The binder covered a surface of glutathione peroxidase from Aureicoccus marinus formed mostly by loops, where exposed aromatic and aliphatic side chains lay among several lysines. All structures and binding effects described here were computed rather than measured, and they may be mistaken.

Target sequence: MDSLQNSLDKLQNRKENTLADPLVSIYEIPVTSLNGEPLDMKQFKGKYLLIVNVASRCGFTKQYKAMEAVYQEYGERLAMLGMPCNQFAGQEPGNAEEIQAFCDRHFGVSFPLSEKVKVKGTDQHPVYSWLTKAEQNGRMDTKVKWNFQKYLIDPEGRLVDVFYSVTAPDSNKILRHLN

Starting binder sequence: QLEESLSEMLEALKQMLREFQRVMRRFRQGEGDEFYDFDDEDASDGNREAQMAAIAKDFADMFAEALDDFLEELLQ

Predicted structure:
């Protein structure tokens, strides 16, 4: 009985924390787009949102193609935000114009891109402070480990899950949430 | 379908290993501080063994998750 009750308590605790409301709204965080204009995060309300730290000189850069394909196919239910970052092996060294030209030329990216940001360390962008700290997102502490790490946000602004670089943007692990 | 999914997962694992080898090679050549930000206090102190361990742990965690995904697909 005590062992069974302990197991039931653990399961109930996981259920109670599965999709906890965040302590800070991600939609209120200021973001600057790659072209230097404000990017209003409120535009993503009501859709799933996949946030991906991206780089133009990574072995995973070809994932831009799958990101664009998913964005085109699921755009009514899934928004996409790419956030360029140079913190992993210096694989995004270019300025905003160079990044934009690369994305246009090689992948025809039509989803929003932010300005180049930091995703780890004490000066990480506030979006990544929210994504990585349970005290803000209400659900989990994480660390961005490499380029093309993915965070899924539900239509109400709750953190759903994190996926590492090796998980493709069109993986069923991600798309099953869209129903 | 299944074969294509497993092939893509295997290729992603190979790419992660190539990324790891590149990072470790450049770090041993003295370039690590210029292109790898360390979160851990011990690694940020410039301790090379702690820095290498932090990099290796990040990749090991990613490999472990990718391997779990790969095995899950195989056992279906």
């Amino acid at each position: 009985m005590d062992s069974l009750q302990n197991s039931l308590d653990k399961l109930q605790n996981r259920k109670e924390n599965t999709l906890a409301d965040p302590l800070v709204s991600i939609y209120e965080i200021p973001v600057t787009s790659l072209n230097g204009e404000p990017l209003d995060m409120k535009q993503f309300k009501g859709k799933y949102l996949l946030i991906v730290n991206v780089a133009s000189r990574c072995g995973f850069t070809k994932q831009y193609k799958a990101m664009e394909a998913v964005y085109q196919e699921y755009g009514e239910r899934l928004a996409m935000l790419g956030m360029p970052c140079n913190q992993f092996a210096g694989q995004e060294p270019g300025n905003a114009e160079e990044i934009q030209a690369f994305c246009d030329r090689h992948f025809g990216v039509s989803f929003p891109l932010s300005e180049k940001v930091k995703v780890k360390g004490t000066d990480q962008h506030p979006v990544y402070s929210w994504l990585t700290k349970a005290e803000q997102n209400g659900r989990m502490d994480t660390k961005v480990k490499w380029n093309f790490q993915k965070y899924l946000i539900d239509p109400e602004g709750r953190l759903v899950d994190v996926f590492y670089s090796v998980t493709a943007p069109d993986s069923n692990k991600i798309l099953r949430h869209l129903n | 379908q299944l074969e294509e999914s497993l092939s893509e997962m295997l290729e992603a694992l190979k790419q992660m290993l190539r990324e790891f080898q590149r990072v470790m090679r450049r770090f041993r050549q003295g370039e690590g501080d210029e292109f790898y930000d360390f979160d851990d206090e011990d690694a940020s102190d410039g301790n090379r063994e702690a820095q290498m361990a932090a990099i290796a742990k990040d990749f090991a965690d990613m490999f472990a998750e990718a391997l779990d995904d790969f095995l899950e697909e195989l056992l279906q």

In the 76-residue starting binder, helix 1 lay against target G59, F60, Q91, W146 and V166. Helix 2 and the following loop reached target Q87, A89 and K120, while helix 4 ran past target K143, K145, W146, Y164 and K173. Mutations were made in the binder, and each variant was compared with the best design so far.

## Variant 1: D37->N

Under D37->N, the predicted interface became neither stronger nor weaker. This loop residue kept its packing against target Q87 and added packing and a backbone hydrogen bond with target K120. The negative charge appeared dispensable, but the starting design was retained.

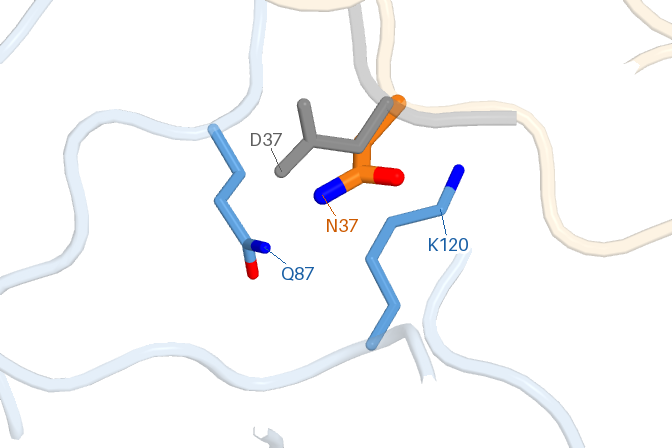
D37->N beside target Q87 and K120, with the old side chain in gray, the new one in orange and target residues in blue. Here and below, any dashes link polar atoms that lie close in one sampled model; the text counts only contacts that most of the models share.

## Variant 2: E65->L

E65->L left predicted binding essentially unchanged. Leucine rested against target Y164 as the helix 4 glutamate had, while binder M62 lost contact with that ring. A more hydrophobic side chain offered no evident advantage and was not kept.

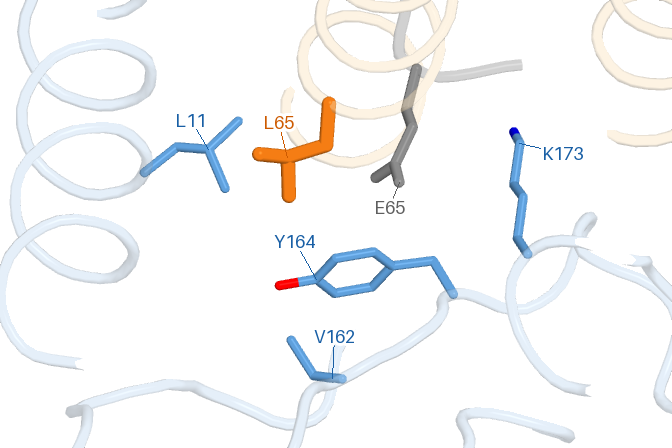
E65->L with target Y164 and K173.

## Variant 3: E19->K

E19->K was evaluated computationally, and the call was strongly unfavorable. In helix 1, E19 had hydrogen-bonded to target Q91 and the backbone of target G59 while lying against target W146. With lysine, the binder could not be placed reliably. A likely reason was that the lysine amine cannot accept hydrogen bonds as a carboxylate does.

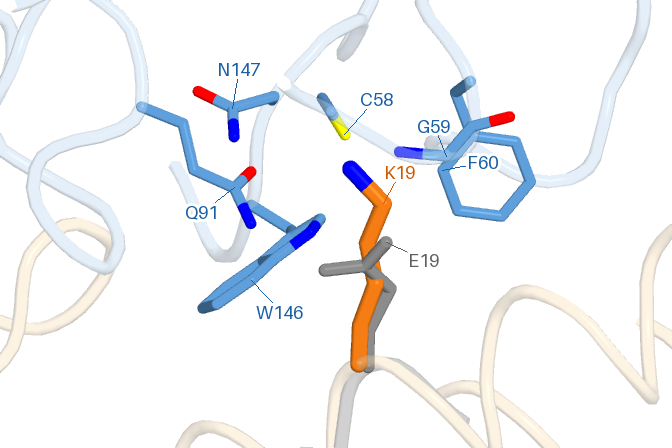
E19->K overlaid on the earlier design's pose, with target G59, Q91 and W146.

## Variant 4: A12->S

For A12->S, the model expected binding to hold. Serine preserved the helix 1 contact with target V166 and added a hydrogen bond to its backbone, while binder E19 traded packing on target W146 for G59. Either small residue seemed to fit, and alanine stayed.

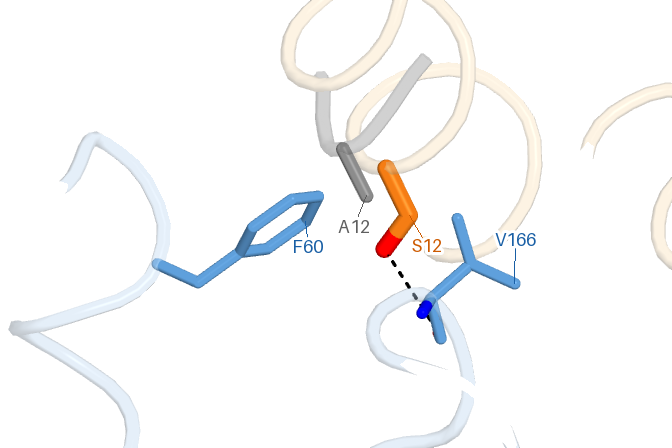
A12->S with target F60 and V166.

## Variant 5: R26->Y

When the binder took on R26->Y, the predicted result was no real change in binding. This helix 1 arginine had only grazed target A89, and tyrosine found no lasting contact. Binder D39 and D42 gained salt bridges to target K143 without net benefit, so the mutation was set aside.

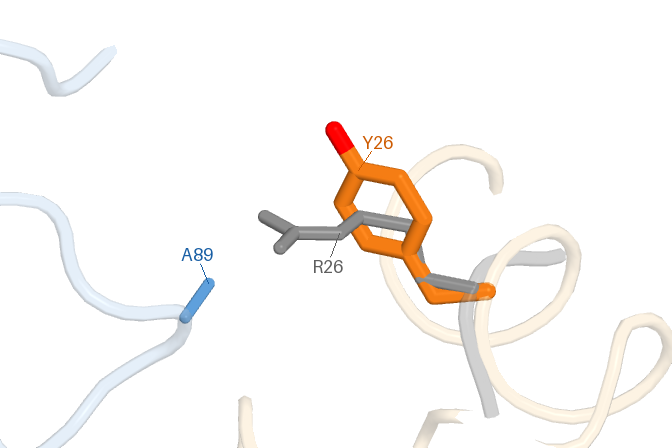
R26->Y with target A89.

## Variant 6: E19->W

With E19->W, predicted binding went down sharply. The model gave no trustworthy arrangement of the complex, so new contacts could not be assigned. Tryptophan, like lysine, could not reproduce the glutamate's hydrogen bonding to target G59 and Q91, which suggested that this polar anchor mattered more than added aromatic surface.

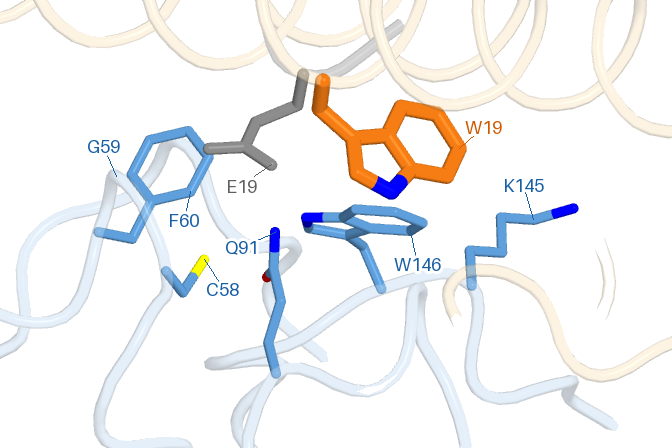
E19->W overlaid on the earlier design's pose, with target G59, Q91 and W146.

## Variant 7: F59->L

Under F59->L, the modelled interface was about as strong as before. Leucine took over the helix 4 contact with target W146, suggesting that an aromatic ring was not required. Nearby salt bridges rearranged, with binder D58 losing target K145 and binder D40 gaining target K120. The starting design remained the best design so far.

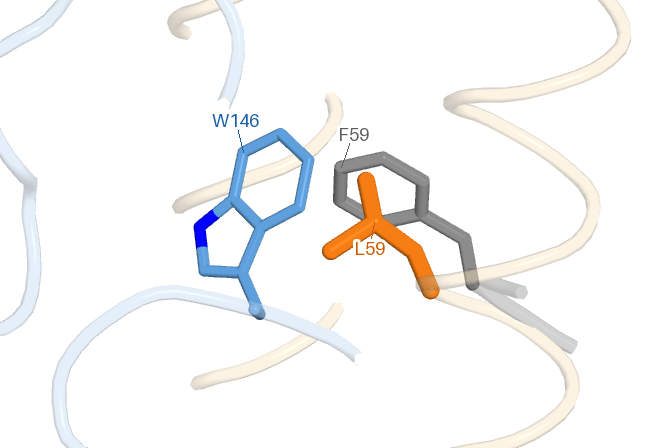
F59->L with target W146.

## Variant 8: D69->N

D69->N strengthened predicted binding. The helix 4 aspartate had formed a salt bridge with target K173. Asparagine still lay against that lysine and hydrogen-bonded to both it and target T167, while binder E65 gained a hydrogen bond to the backbone of target Y164. An amide can donate as well as accept hydrogen bonds, which may have suited this site better than a charge. This variant became the best design so far.

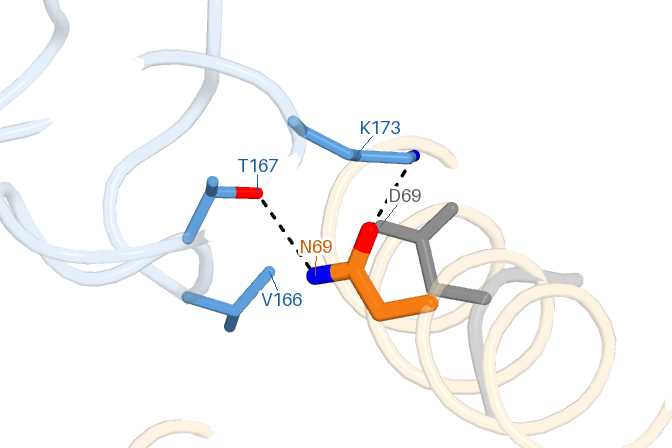
D69->N with target V166, T167 and K173.

## Variant 9: F35->E

F35->E was assessed, and the predicted effect was neutral. In helix 2, F35 had packed against target A89 and shared a main-chain hydrogen bond with it. Glutamate gave up both and touched target Q87 instead. Binder R26 now reached A89, perhaps compensating, and the mutation was not adopted.

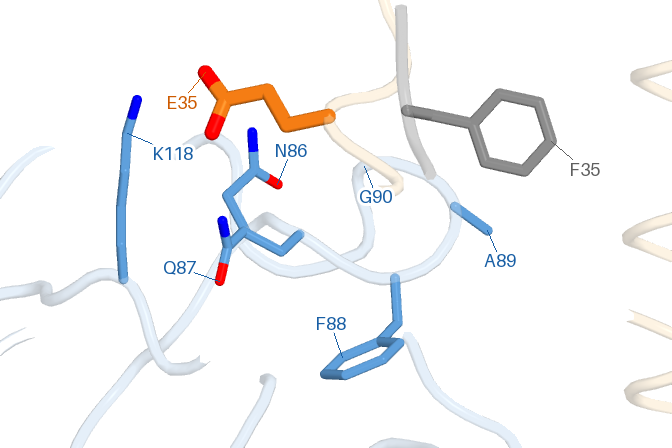
F35->E with target Q87, F88 and A89.

## Variant 10: A64->E

For A64->E, the model expected binding to remain level. Neither residue made a persistent target contact from this helix 4 position, so the added charge apparently had no partner. Alanine was retained.

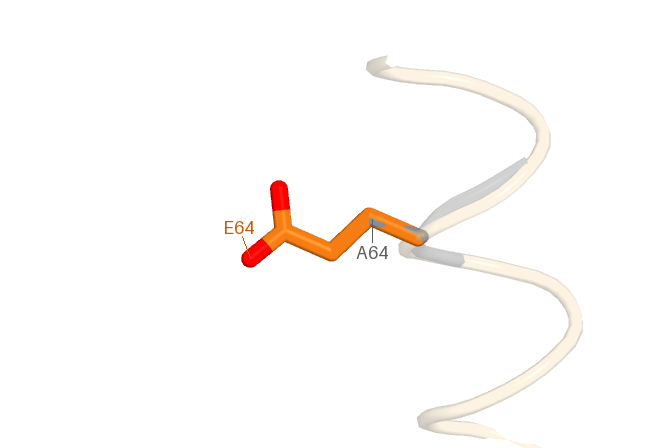
A64->E, with no target residue close enough to be drawn.

## Variant 11: E65->W

Introducing E65->W resulted in a predicted loss of binding. In the D69->N background, E65 hydrogen-bonded to target T167 and the backbone of target Y164, besides packing against target F163, Y164 and V166. Tryptophan kept only the packing, and binder M16 and A66 lost contact with target F60 and V166, respectively. Since leucine had been tolerated before these hydrogen bonds formed, the cost could have reflected their loss, the bulk of the ring, or both. E65 stayed.

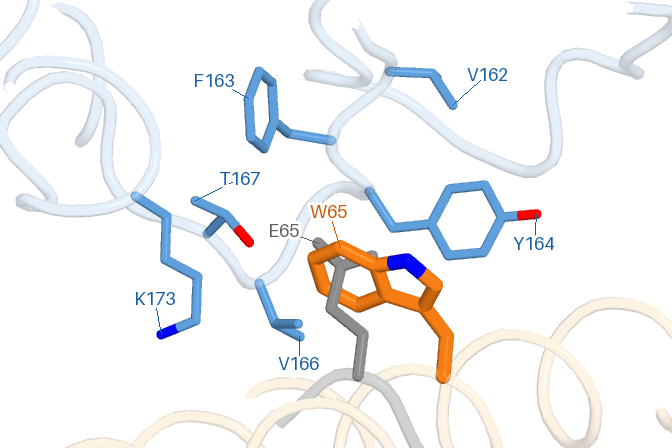
E65->W with target F163, Y164, V166 and T167.

## Variant 12: A66->Y

With A66->Y, computed binding dropped steeply. Tyrosine still touched target V166, as the helix 4 alanine had, but the binder shifted on the target. Binder Q15, M16 and D37 lost their packing against target G59, F60 and K120, respectively. The space beside V166 was probably too tight for a large ring, and the mutation was rejected.

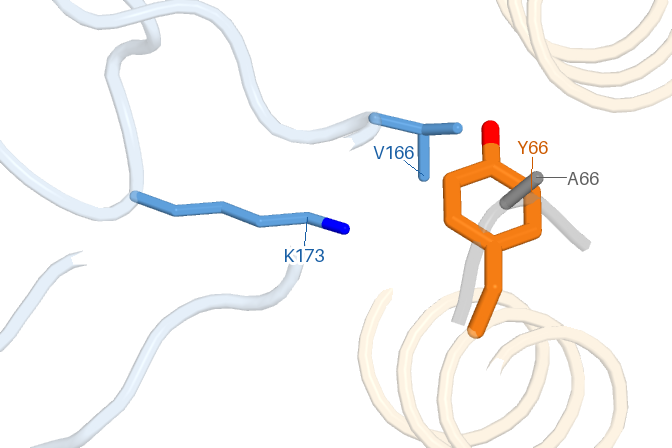
A66->Y with target V166 and K173.

## Variant 13: D37->K

Under D37->K, the interface was predicted to be no stronger or weaker. Lysine lost the aspartate's hydrogen bond to target Q87 but kept the packing and backbone hydrogen bond with target K120, which gained a salt bridge from binder D39. Charge at position 37 again seemed unimportant, and the best design so far was unchanged.

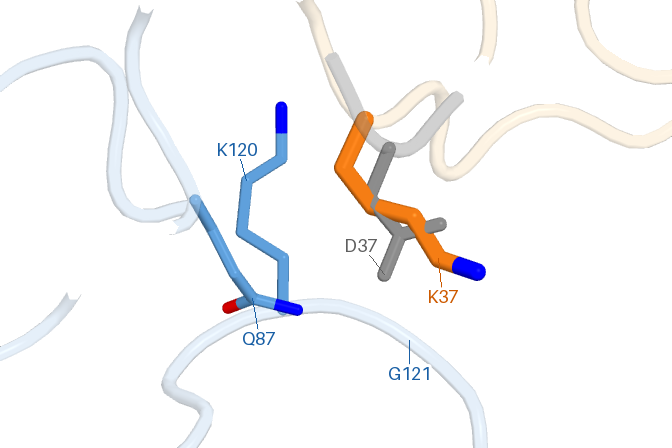
D37->K with target Q87, K120 and G121.

## Variant 14: Q15->I

Q15->I strengthened binding in the prediction. Both side chains packed from helix 1 against target G59 and F60, so the contacts alone did not explain the gain. Plausibly, a nonpolar residue covered the phenyl ring more favorably than an amide, which is costly to remove from water. The mutation joined D69->N in the best design so far.

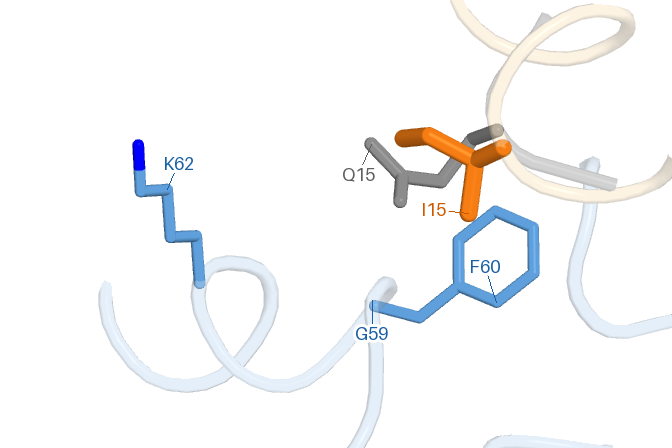
Q15->I with target G59, F60 and K62.

## Variant 15: F35->M

F35->M was evaluated, and the computed verdict was neutral. Methionine preserved the packing and main-chain hydrogen bond with target A89. Together with the glutamate result, this suggested little dependence on the side chain here, and phenylalanine was retained.

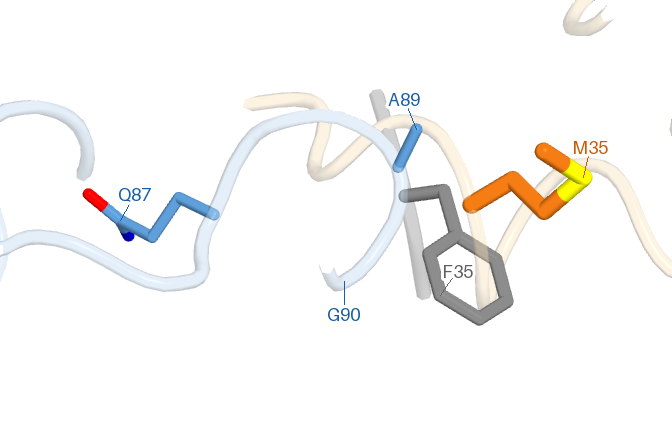
F35->M with target Q87, A89 and G90.

## Variant 16: D37->P

For D37->P, the model expected binding to rise. Proline gave up the hydrogen bonds to target Q87 and K120 and packed against both, as well as target F88. Neighboring binder Y36 now lay against F88 and hydrogen-bonded to the backbone of target K145, although binder D58 lost its salt bridge to target K143. Because asparagine and lysine had been neutral, the gain probably came from the proline ring's packing or its restraint of the loop. This mutation was carried forward.

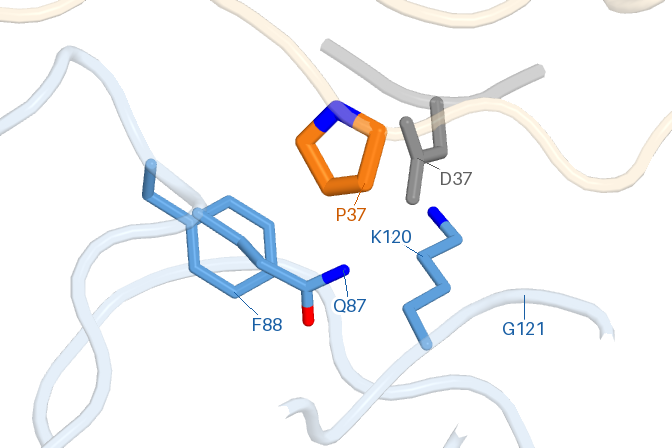
D37->P with target Q87, F88 and K120.

## Variant 17: E11->K

When the binder took on E11->K, no change in binding was predicted. This helix 1 position had no stable contact with the target before or after, which probably explained why reversing its charge mattered so little. Glutamate was kept.

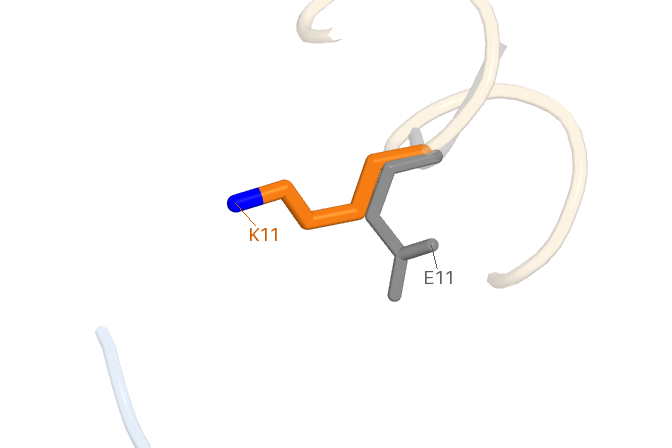
E11->K, with no target residue near enough to be shown.

## Final design

The best design overall carried Q15->I + D37->P + D69->N. It was predicted to bind far better than the starting design, and its interface was modelled with confidence.

Final binder sequence: QLEESLSEMLEALKIMLREFQRVMRRFRQGEGDEFYPFDDEDASDGNREAQMAAIAKDFADMFAEALDNFLEELLQ

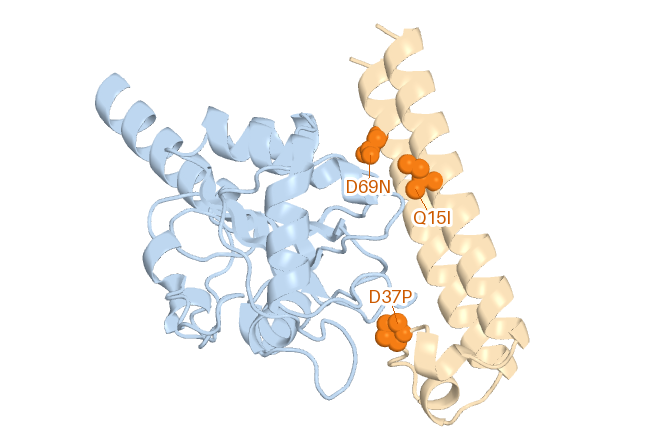
The final complex, with the target in pale blue, the binder in pale orange and the side chains that differ from the start as orange spheres.

On helix 1, the predictions favored glutamate at binder position 19, hydrogen-bonding to target G59 and Q91, and nonpolar isoleucine at 15 against target F60. In the loop, they favored proline at 37, with Y36 beside it against target F88. On helix 4, they favored asparagine at 69 for target T167 and K173, retention of E65 alongside it, and a small residue at 66 facing target V166.

Binder M16 and M62 supplied further hydrophobic packing, and binder D39, D58, D61 and E72 paired with the target's basic residues, although none of these was mutated. Binder positions 11, 12, 26, 35, 59 and 64 tolerated the substitutions tried without predicted gain. The predictions argued against lysine or tryptophan at 19 and against large aromatic side chains at 65 or 66.